# Side-chain changes in a nanobody designed against a Nitrososphaera protein

The target was a thiamine-binding protein domain-containing protein from Nitrososphaera.

Target sequence: MAVHAEISVIPVTGSTSMGREVALAFDAIRETKGVKATLTALGTQIEAEDISAVLAAIKAAHAAVKKAGTARIISSVKIDERLDKDQSLEAKVRSVKKRLA

Starting nanobody, numbered sequentially along the chain: DVQLVESGGGLVQPGGSLRLSCAASGFTFSTANMGWFRQAPGKEREFIGAIGARTGKTYYAVSEKGRFTISRDNSKNTLYLQMNSLRPEDTAVYYCAAQRLTGGYIDKAEEYNYWGQGTLVTVSS

Predicted complex (target, then binder):
């Protein structure tokens, strides 16, 4: 099942411009195996084969921006993993019981 | 116009080696993820490996572990595939492909927007 994510990389600099860092992050993400990247106005949307690929892409994005000389990086990441469509009835009951503790 | 032209194909004996080249023009080569694919008669196109635009990180199909090496020379706008320990089942048309300015899956053929015409590699005694 595909995992979806969105990453917005915010370099901490004295500049209000972030276009260069977003481009570097996008390039690093799209070079990562197991992901499909779409550039957006606020960052990069990621479709990935699994969560490991999402995390690899996020790591690659940070590494690329860091290599460009940025002293501090803050990023916002949302990860959407849909697990419930293929769950058995037994697995769903087990999940609810965990929440009742 | 974007063009990818493969060369270096030919007849080679089992156990032999062959180096394929892919000359690229009509785009900024250094910004494109590049891939190698092959297609044997009657079979679907198969991913061999890819190399990233900026990092140069390489990825290989599991079946090709250790036998093939992908490299790129951005100063010559050329992608390479070094193939060693060739086997008859490596016989196929080999294609160079590019992802220009897109973020598709690096190992899926449908995610590549530019293709070469292919070069034939035949492995037989």
């Amino acid at each position: 099942m595909a995992v979806h994510a969105e990453i917005s990389v915010i370099p901490v600099t004295g500049s209000t411009s972030m276009g260069r860092e977003v481009a570097l992050a996008f390039d690093a993400i799209r070079e990562t195996k197991g992901v499909k990247a779409t550039l957006t106005a606020l960052g990069t949307q990621i479709e990935a084969e699994d969560i490991s690929a999402v995390l690899a892409a996020i790591k690659a994005a940070h590494a690329a921006v860091k290599k460009a000389g940025t002293a501090r990086i803050i990023s916002s990441v949302k990860i959407d993993e849909r697990l419930d469509k293929d769950q058995s009835l037994e697995a769903k009951v087990r999940s609810v019981k965990k929440r009742l503790a | 116009d974007v063009q990818l032209v493969e060369s270096g194909g030919g007849l080679v004996q089992p156990g032999g080696s062959l180096r394929l080249s892919c000359a690229a023009s009509g785009f900024t080569f250094s910004t494109a993820n590049m891939g190698w694919f092959r297609q044997a008669p009657g079979k679907e196109r198969e991913f061999i490996g890819a190399i990233g635009a900026r990092t140069g990180k390489t990825y290989y199909a599991v079946s090709e572990k250790g036998r093939f090496t992908i490299s790129r020379d951005n100063s010559k706008n050329t992608l390479y595939l070094q193939m060693n320990s060739l086997r008859p089942e490596d016989t196929a048309v080999y294609y160079c492909a590019a992802q220009r300015l897109t973020g598709g899956y690096i190992d899926k053929a449908e995610e590549y927007n530019y293709w070469g015409q292919g070069t034939l590699v035949t492995v037989s005694s």

All structures and changes in binding described here were computed, and none was measured.

## Thr55Leu + Asp107Asn

This pair of changes was predicted to be neutral for binding, so the starting design remained the running best. In the binder's CDR2, Leu55 gave up threonine's side-chain hydrogen bond to target Glu31, kept the backbone bond and added packing against target Ala28. In CDR3, Asn107 removed a negative charge near target Glu49 but made no lasting contact.

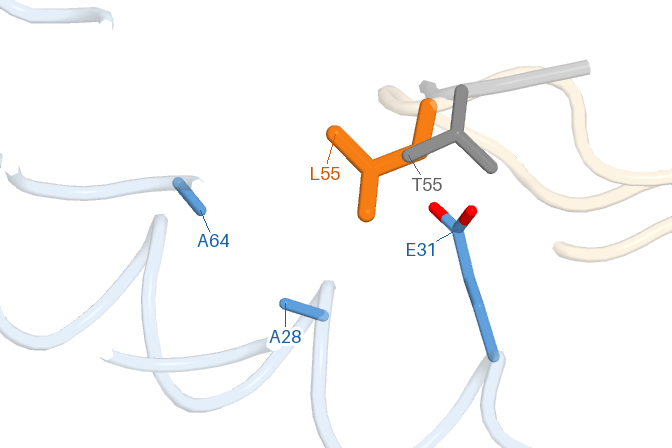
Thr55Leu beside target Ala28 and Glu31, with the old side chain gray, the new one orange and target residues blue. These views use one predicted model apiece and draw its polar contacts as dashes; the text counts only contacts that most of the models share.

## Ala53Arg + Tyr59Gln + Asp107Trp

With these changes introduced, predicted affinity fell, and none was kept. Binder Ala53 and Tyr59 had hydrogen-bonded to target Glu31, with the tyrosine also resting on target Thr32 and Lys33. The mutant could not be placed reliably, leaving the responsible change unknown.

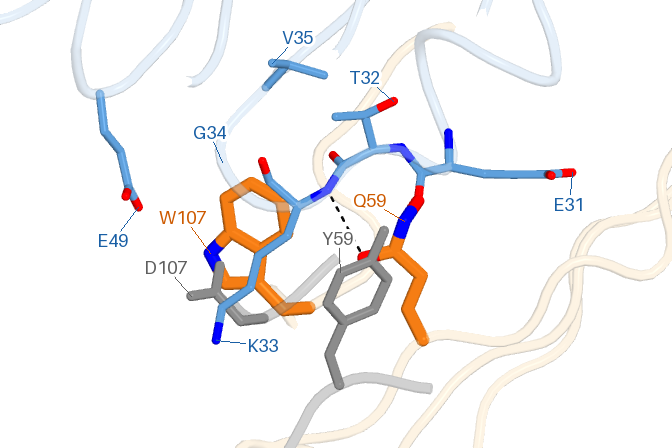
Tyr59Gln and Asp107Trp with target Glu31, Lys33 and Glu49.

## Thr31Leu

The Thr31Leu mutant was expected to bind less tightly than the running best and was dropped. Binder Thr31, in CDR1, had made a backbone hydrogen bond to target Arg30. Leucine could in principle do the same, and with no dependable model of the complex, the loss went unexplained.

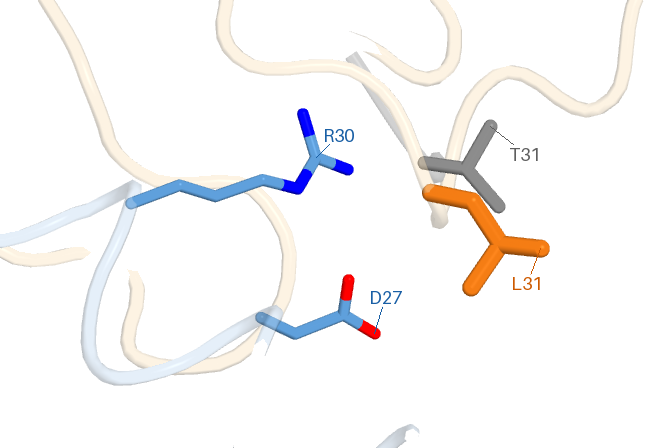
Thr31Leu near target Asp27 and Arg30.

## Thr55Arg + Tyr105Asn + Glu111Val

Recognition of the target was predicted to deteriorate should these changes be made, and they were not adopted. They removed binder Thr55 from beside target Glu31, the binder Tyr105 ring from target Gly34, Val35, Lys36 and Glu47, and binder Glu111 from its salt bridge with target Lys36. Any of these losses could have mattered, and the new contacts were uncertain.

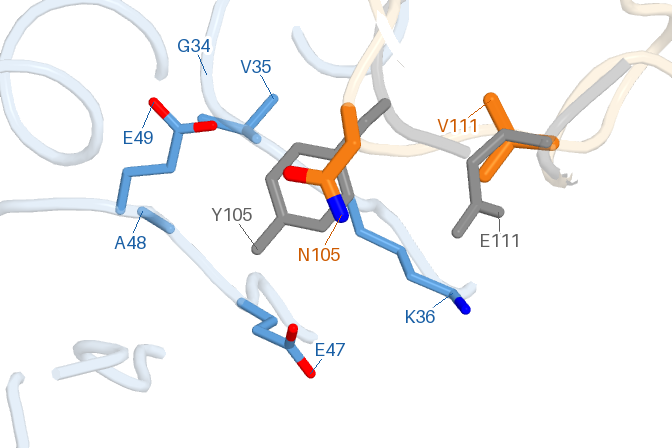
Tyr105Asn and Glu111Val, laid onto the earlier design's pose, with target Val35, Lys36 and Glu47.

## Gln99Asp + Gly103Asn + Glu111Gly

The computed verdict on this CDR3 mutant was detrimental, and it was set aside. Binder Gln99 had only grazed target Arg30, whereas binder Gly103 had bonded backbone to backbone with target Ala37. No clear binding mode emerged. Replacing glycine may have strained that pairing, and the salt bridge to target Lys36 was no longer possible.

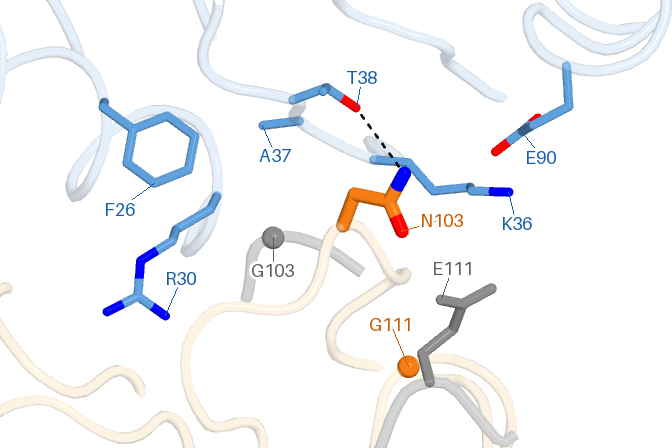
Gly103Asn and Glu111Gly with target Lys36 and Ala37.

## Thr58Ala + Gln99Leu

Due to Thr58Ala + Gln99Leu, the modelled interaction was undermined, and the running best stood. Binder Thr58 had no persistent target contact, and binder Gln99 lay just within reach of target Arg30. These contacts did not explain the result, and the mutant's placement was uncertain.

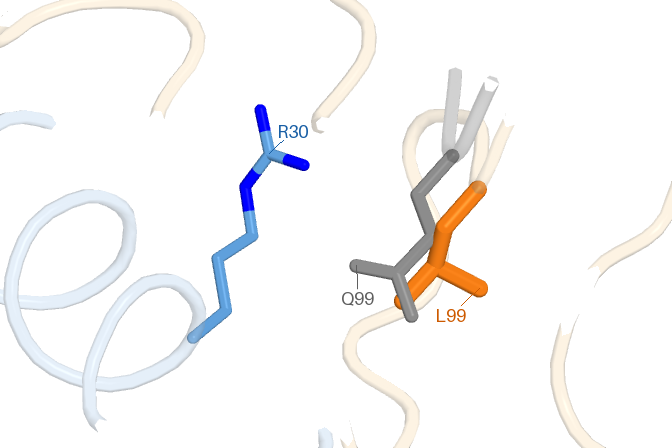
Gln99Leu beside target Arg30.

## Thr55Leu + Tyr59Ser

These changes helped predicted binding, and the mutant became the running best. Binder Leu55 lay against target Ala28, a suitably nonpolar partner, and kept the backbone hydrogen bond to target Glu31. The small Ser59 lost tyrosine's hydrogen bond and only brushed target Glu31 and Lys33, while binder Lys57 came to rest on that glutamate. Neither change was tested alone, so neither could take the credit.

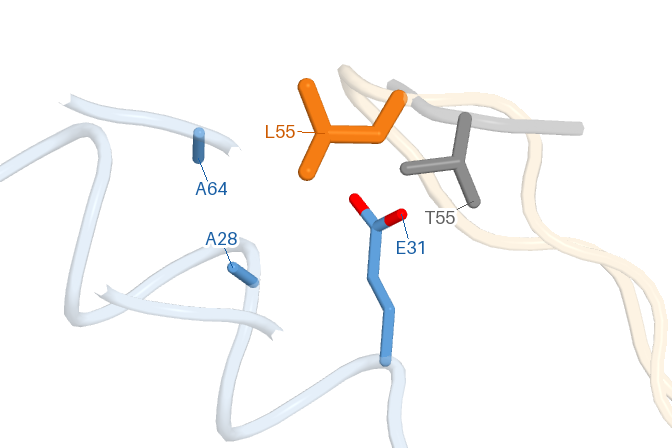
Thr55Leu with target Ala28, Glu31 and Ala64.

## Tyr105Ile

With Tyr105Ile introduced, predicted affinity fell sharply, and tyrosine was retained. Its ring had covered target Gly34, Val35 and Lys36 while hydrogen-bonding to target Glu47. The mutant had no trustworthy pose, but the loss suggested that a hydrophobic side chain alone was insufficient here.

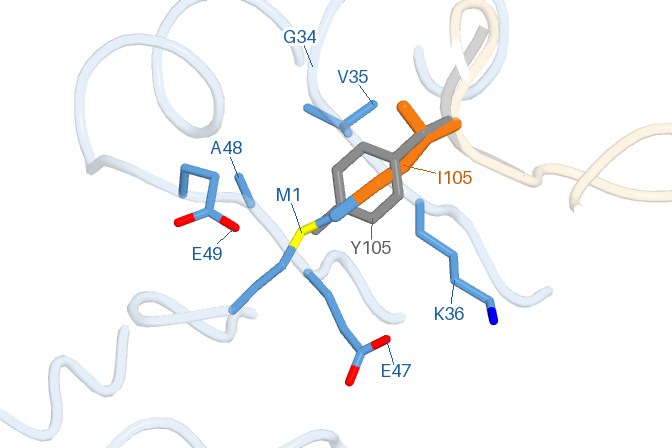
Tyr105Ile with target Gly34, Val35, Lys36 and Glu47.

## Tyr105Glu

The Tyr105Glu mutant was expected to bind far less tightly than the running best and was discarded. Its contacts could not be assigned. Although glutamate might have paired with target Lys36, it lacked the ring's broad surface and may have been repelled by target Glu47 and Glu49.

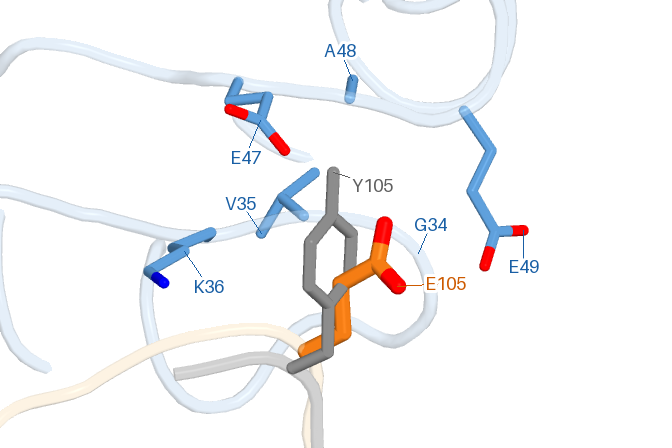
Tyr105Glu, laid onto the earlier design's pose, with target Lys36, Glu47 and Glu49.

## Tyr105Pro

Were Tyr105Pro made, recognition was predicted to deteriorate greatly, so the running best was unchanged. No reliable complex was obtained. Proline may have distorted CDR3, but the simplest explanation, shared with isoleucine and glutamate, was the loss of tyrosine's packing and its hydrogen bond to target Glu47.

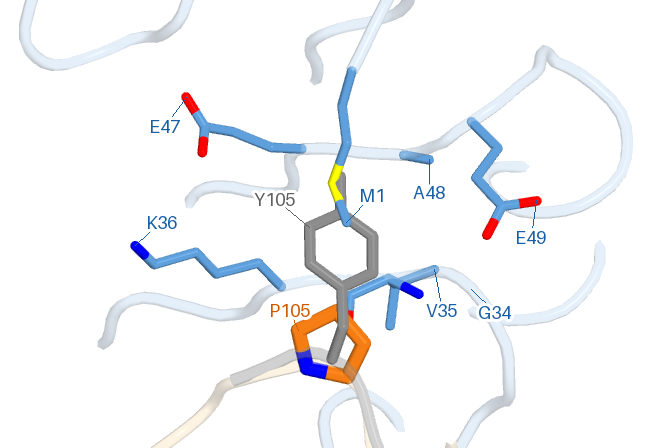
Tyr105Pro with target Gly34, Val35, Lys36 and Glu47.

## Arg54Leu

For Arg54Leu, the predicted effect was detrimental, and arginine stayed. In the running best, this CDR2 residue had formed a salt bridge with target Asp27 and a backbone hydrogen bond to target Glu31. Leucine probably suited this acidic helix less well, although its position could not be established.

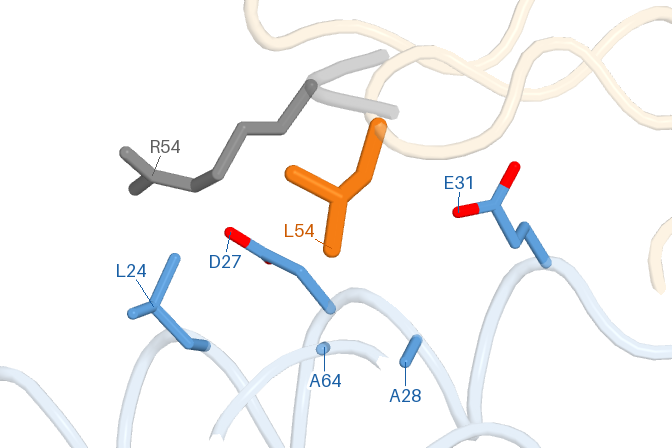
Arg54Leu with target Leu24, Asp27 and Glu31.

## Ile106His

The modelled interaction was essentially undisturbed by Ile106His, which was not carried forward. Binder Ile106 had leaned on target Glu31. Histidine kept that contact, reached target Thr32 and hydrogen-bonded to the backbone of target Arg30. Meanwhile, binder Asp107 lost its packing against target Lys33, perhaps offsetting the gains.

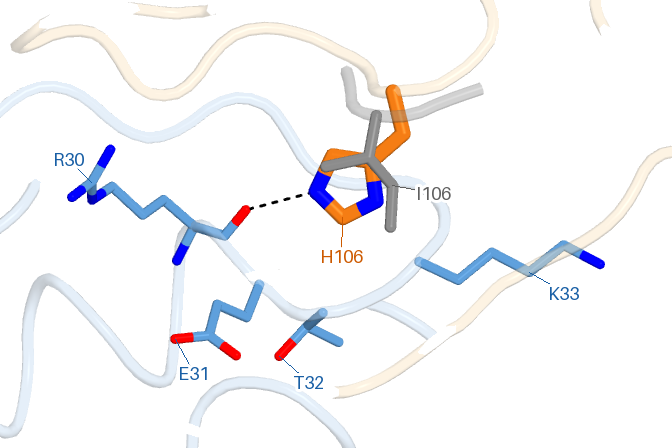
Ile106His with target Arg30, Glu31, Thr32 and Lys33.

## Lys57Ile

The Lys57Ile change greatly helped predicted binding and entered the running best. Binder Lys57 had touched only target Glu31. Isoleucine packed against both target Ala28 and Glu31, and it and binder Gly56 gained backbone hydrogen bonds to that glutamate. A branched, nonpolar side chain apparently seated CDR2 on the helix better than flexible lysine had, despite the nearby negative charge.

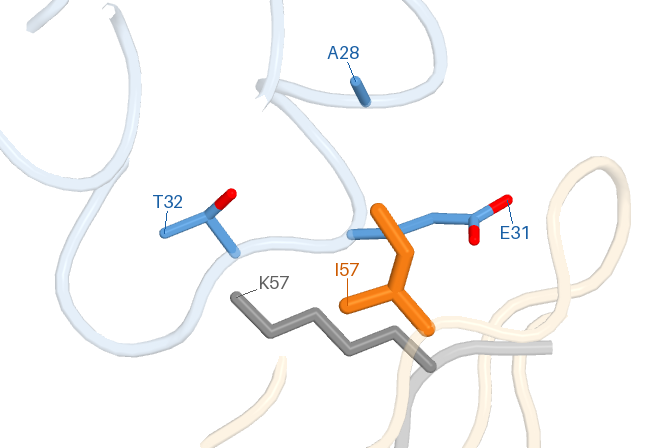
Lys57Ile with target Ala28, Glu31 and Thr32.

## Thr31Asp + Asp107Asn + Lys108Arg

With these changes introduced, predicted affinity rose, and all three joined the running best. Binder Asn107 kept aspartate's contacts with target Lys33 and Gly34, and replaced a like-charge approach to target Glu49 with a hydrogen bond. Binder Arg108 formed a salt bridge with the same glutamate, which lysine had scarcely reached. Binder position 31 had no stable contact before or after. Better charge matching was a plausible cause, though no change was isolated.

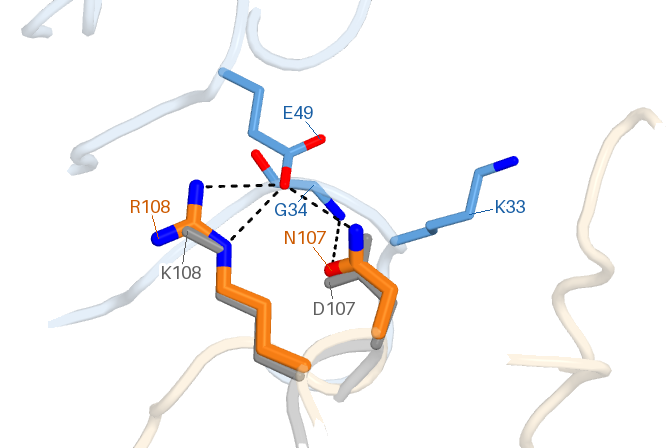
Asp107Asn and Lys108Arg with target Lys33, Gly34 and Glu49.

## Phe29Leu + Leu55Thr + Ile57Lys

This mutant was expected to bind far less tightly than the running best and was not kept. Binder Thr55 regained a side-chain hydrogen bond to target Glu31, but packing against target Ala28 vanished, as did the backbone bonds from binder positions 56 and 57. Binder position 29 made no consistent contact in either form. The earlier Lys57Ile result suggested that its reversal caused at least part of the loss.

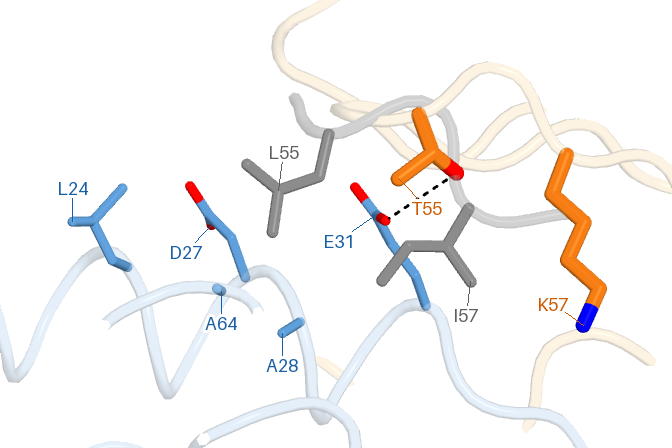
Leu55Thr and Ile57Lys with target Asp27, Ala28 and Glu31.

## Tyr105Phe + Asn107Tyr

Recognition was predicted to deteriorate severely should this pair be introduced, and it was not adopted. Binder Phe105 preserved most of the ring packing but lacked the hydroxyl that had bonded to target Glu47. Binder Tyr107 still bonded to target Glu49 but no longer to target Gly34, and the backbone bond between binder Gly103 and target Ala37 disappeared. The missing hydroxyl, the added bulk or both could have been responsible.

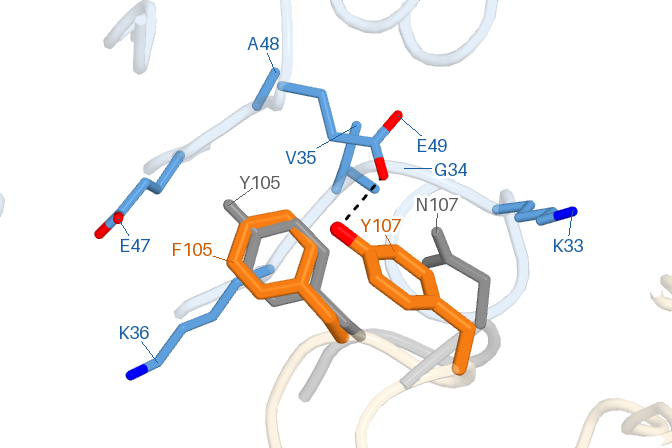
Tyr105Phe and Asn107Tyr with target Gly34, Lys36, Glu47 and Glu49.

## The final design and what the target favored

The best design overall carried Thr31Asp + Thr55Leu + Lys57Ile + Tyr59Ser + Asp107Asn + Lys108Arg. It was predicted to bind far better than the starting nanobody, through a confidently modelled interface.

Final sequence: DVQLVESGGGLVQPGGSLRLSCAASGFTFSDANMGWFRQAPGKEREFIGAIGARLGITSYAVSEKGRFTISRDNSKNTLYLQMNSLRPEDTAVYYCAAQRLTGGYINRAEEYNYWGQGTLVTVSS

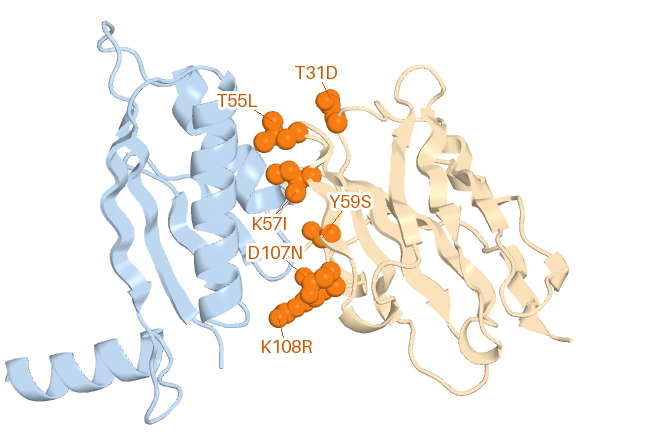
The whole final complex, with the target pale blue, the binder pale orange and side chains that differ from the start as orange spheres.

The predictions favored a binder whose CDR2 backbone, from positions 53 to 57, hydrogen-bonded to target Glu31, with nonpolar side chains over target Ala28. Binder Ile57 had the clearest support, while Leu55 and the small Ser59 were beneficial as a pair. At binder position 54, beside target Asp27, arginine was preferred to leucine.

In CDR3, the favored design kept Gly103 against the backbone of target Ala37 and Tyr105 across the target strands, bonded to target Glu47. It met target Glu49 with neutral, polar Asn107 and positive Arg108. The predictions argued most strongly against replacing binder Tyr105 or restoring Lys57. They also disfavored leucine at binder position 31 and, on evidence from combined changes only, large aromatic residues at 107.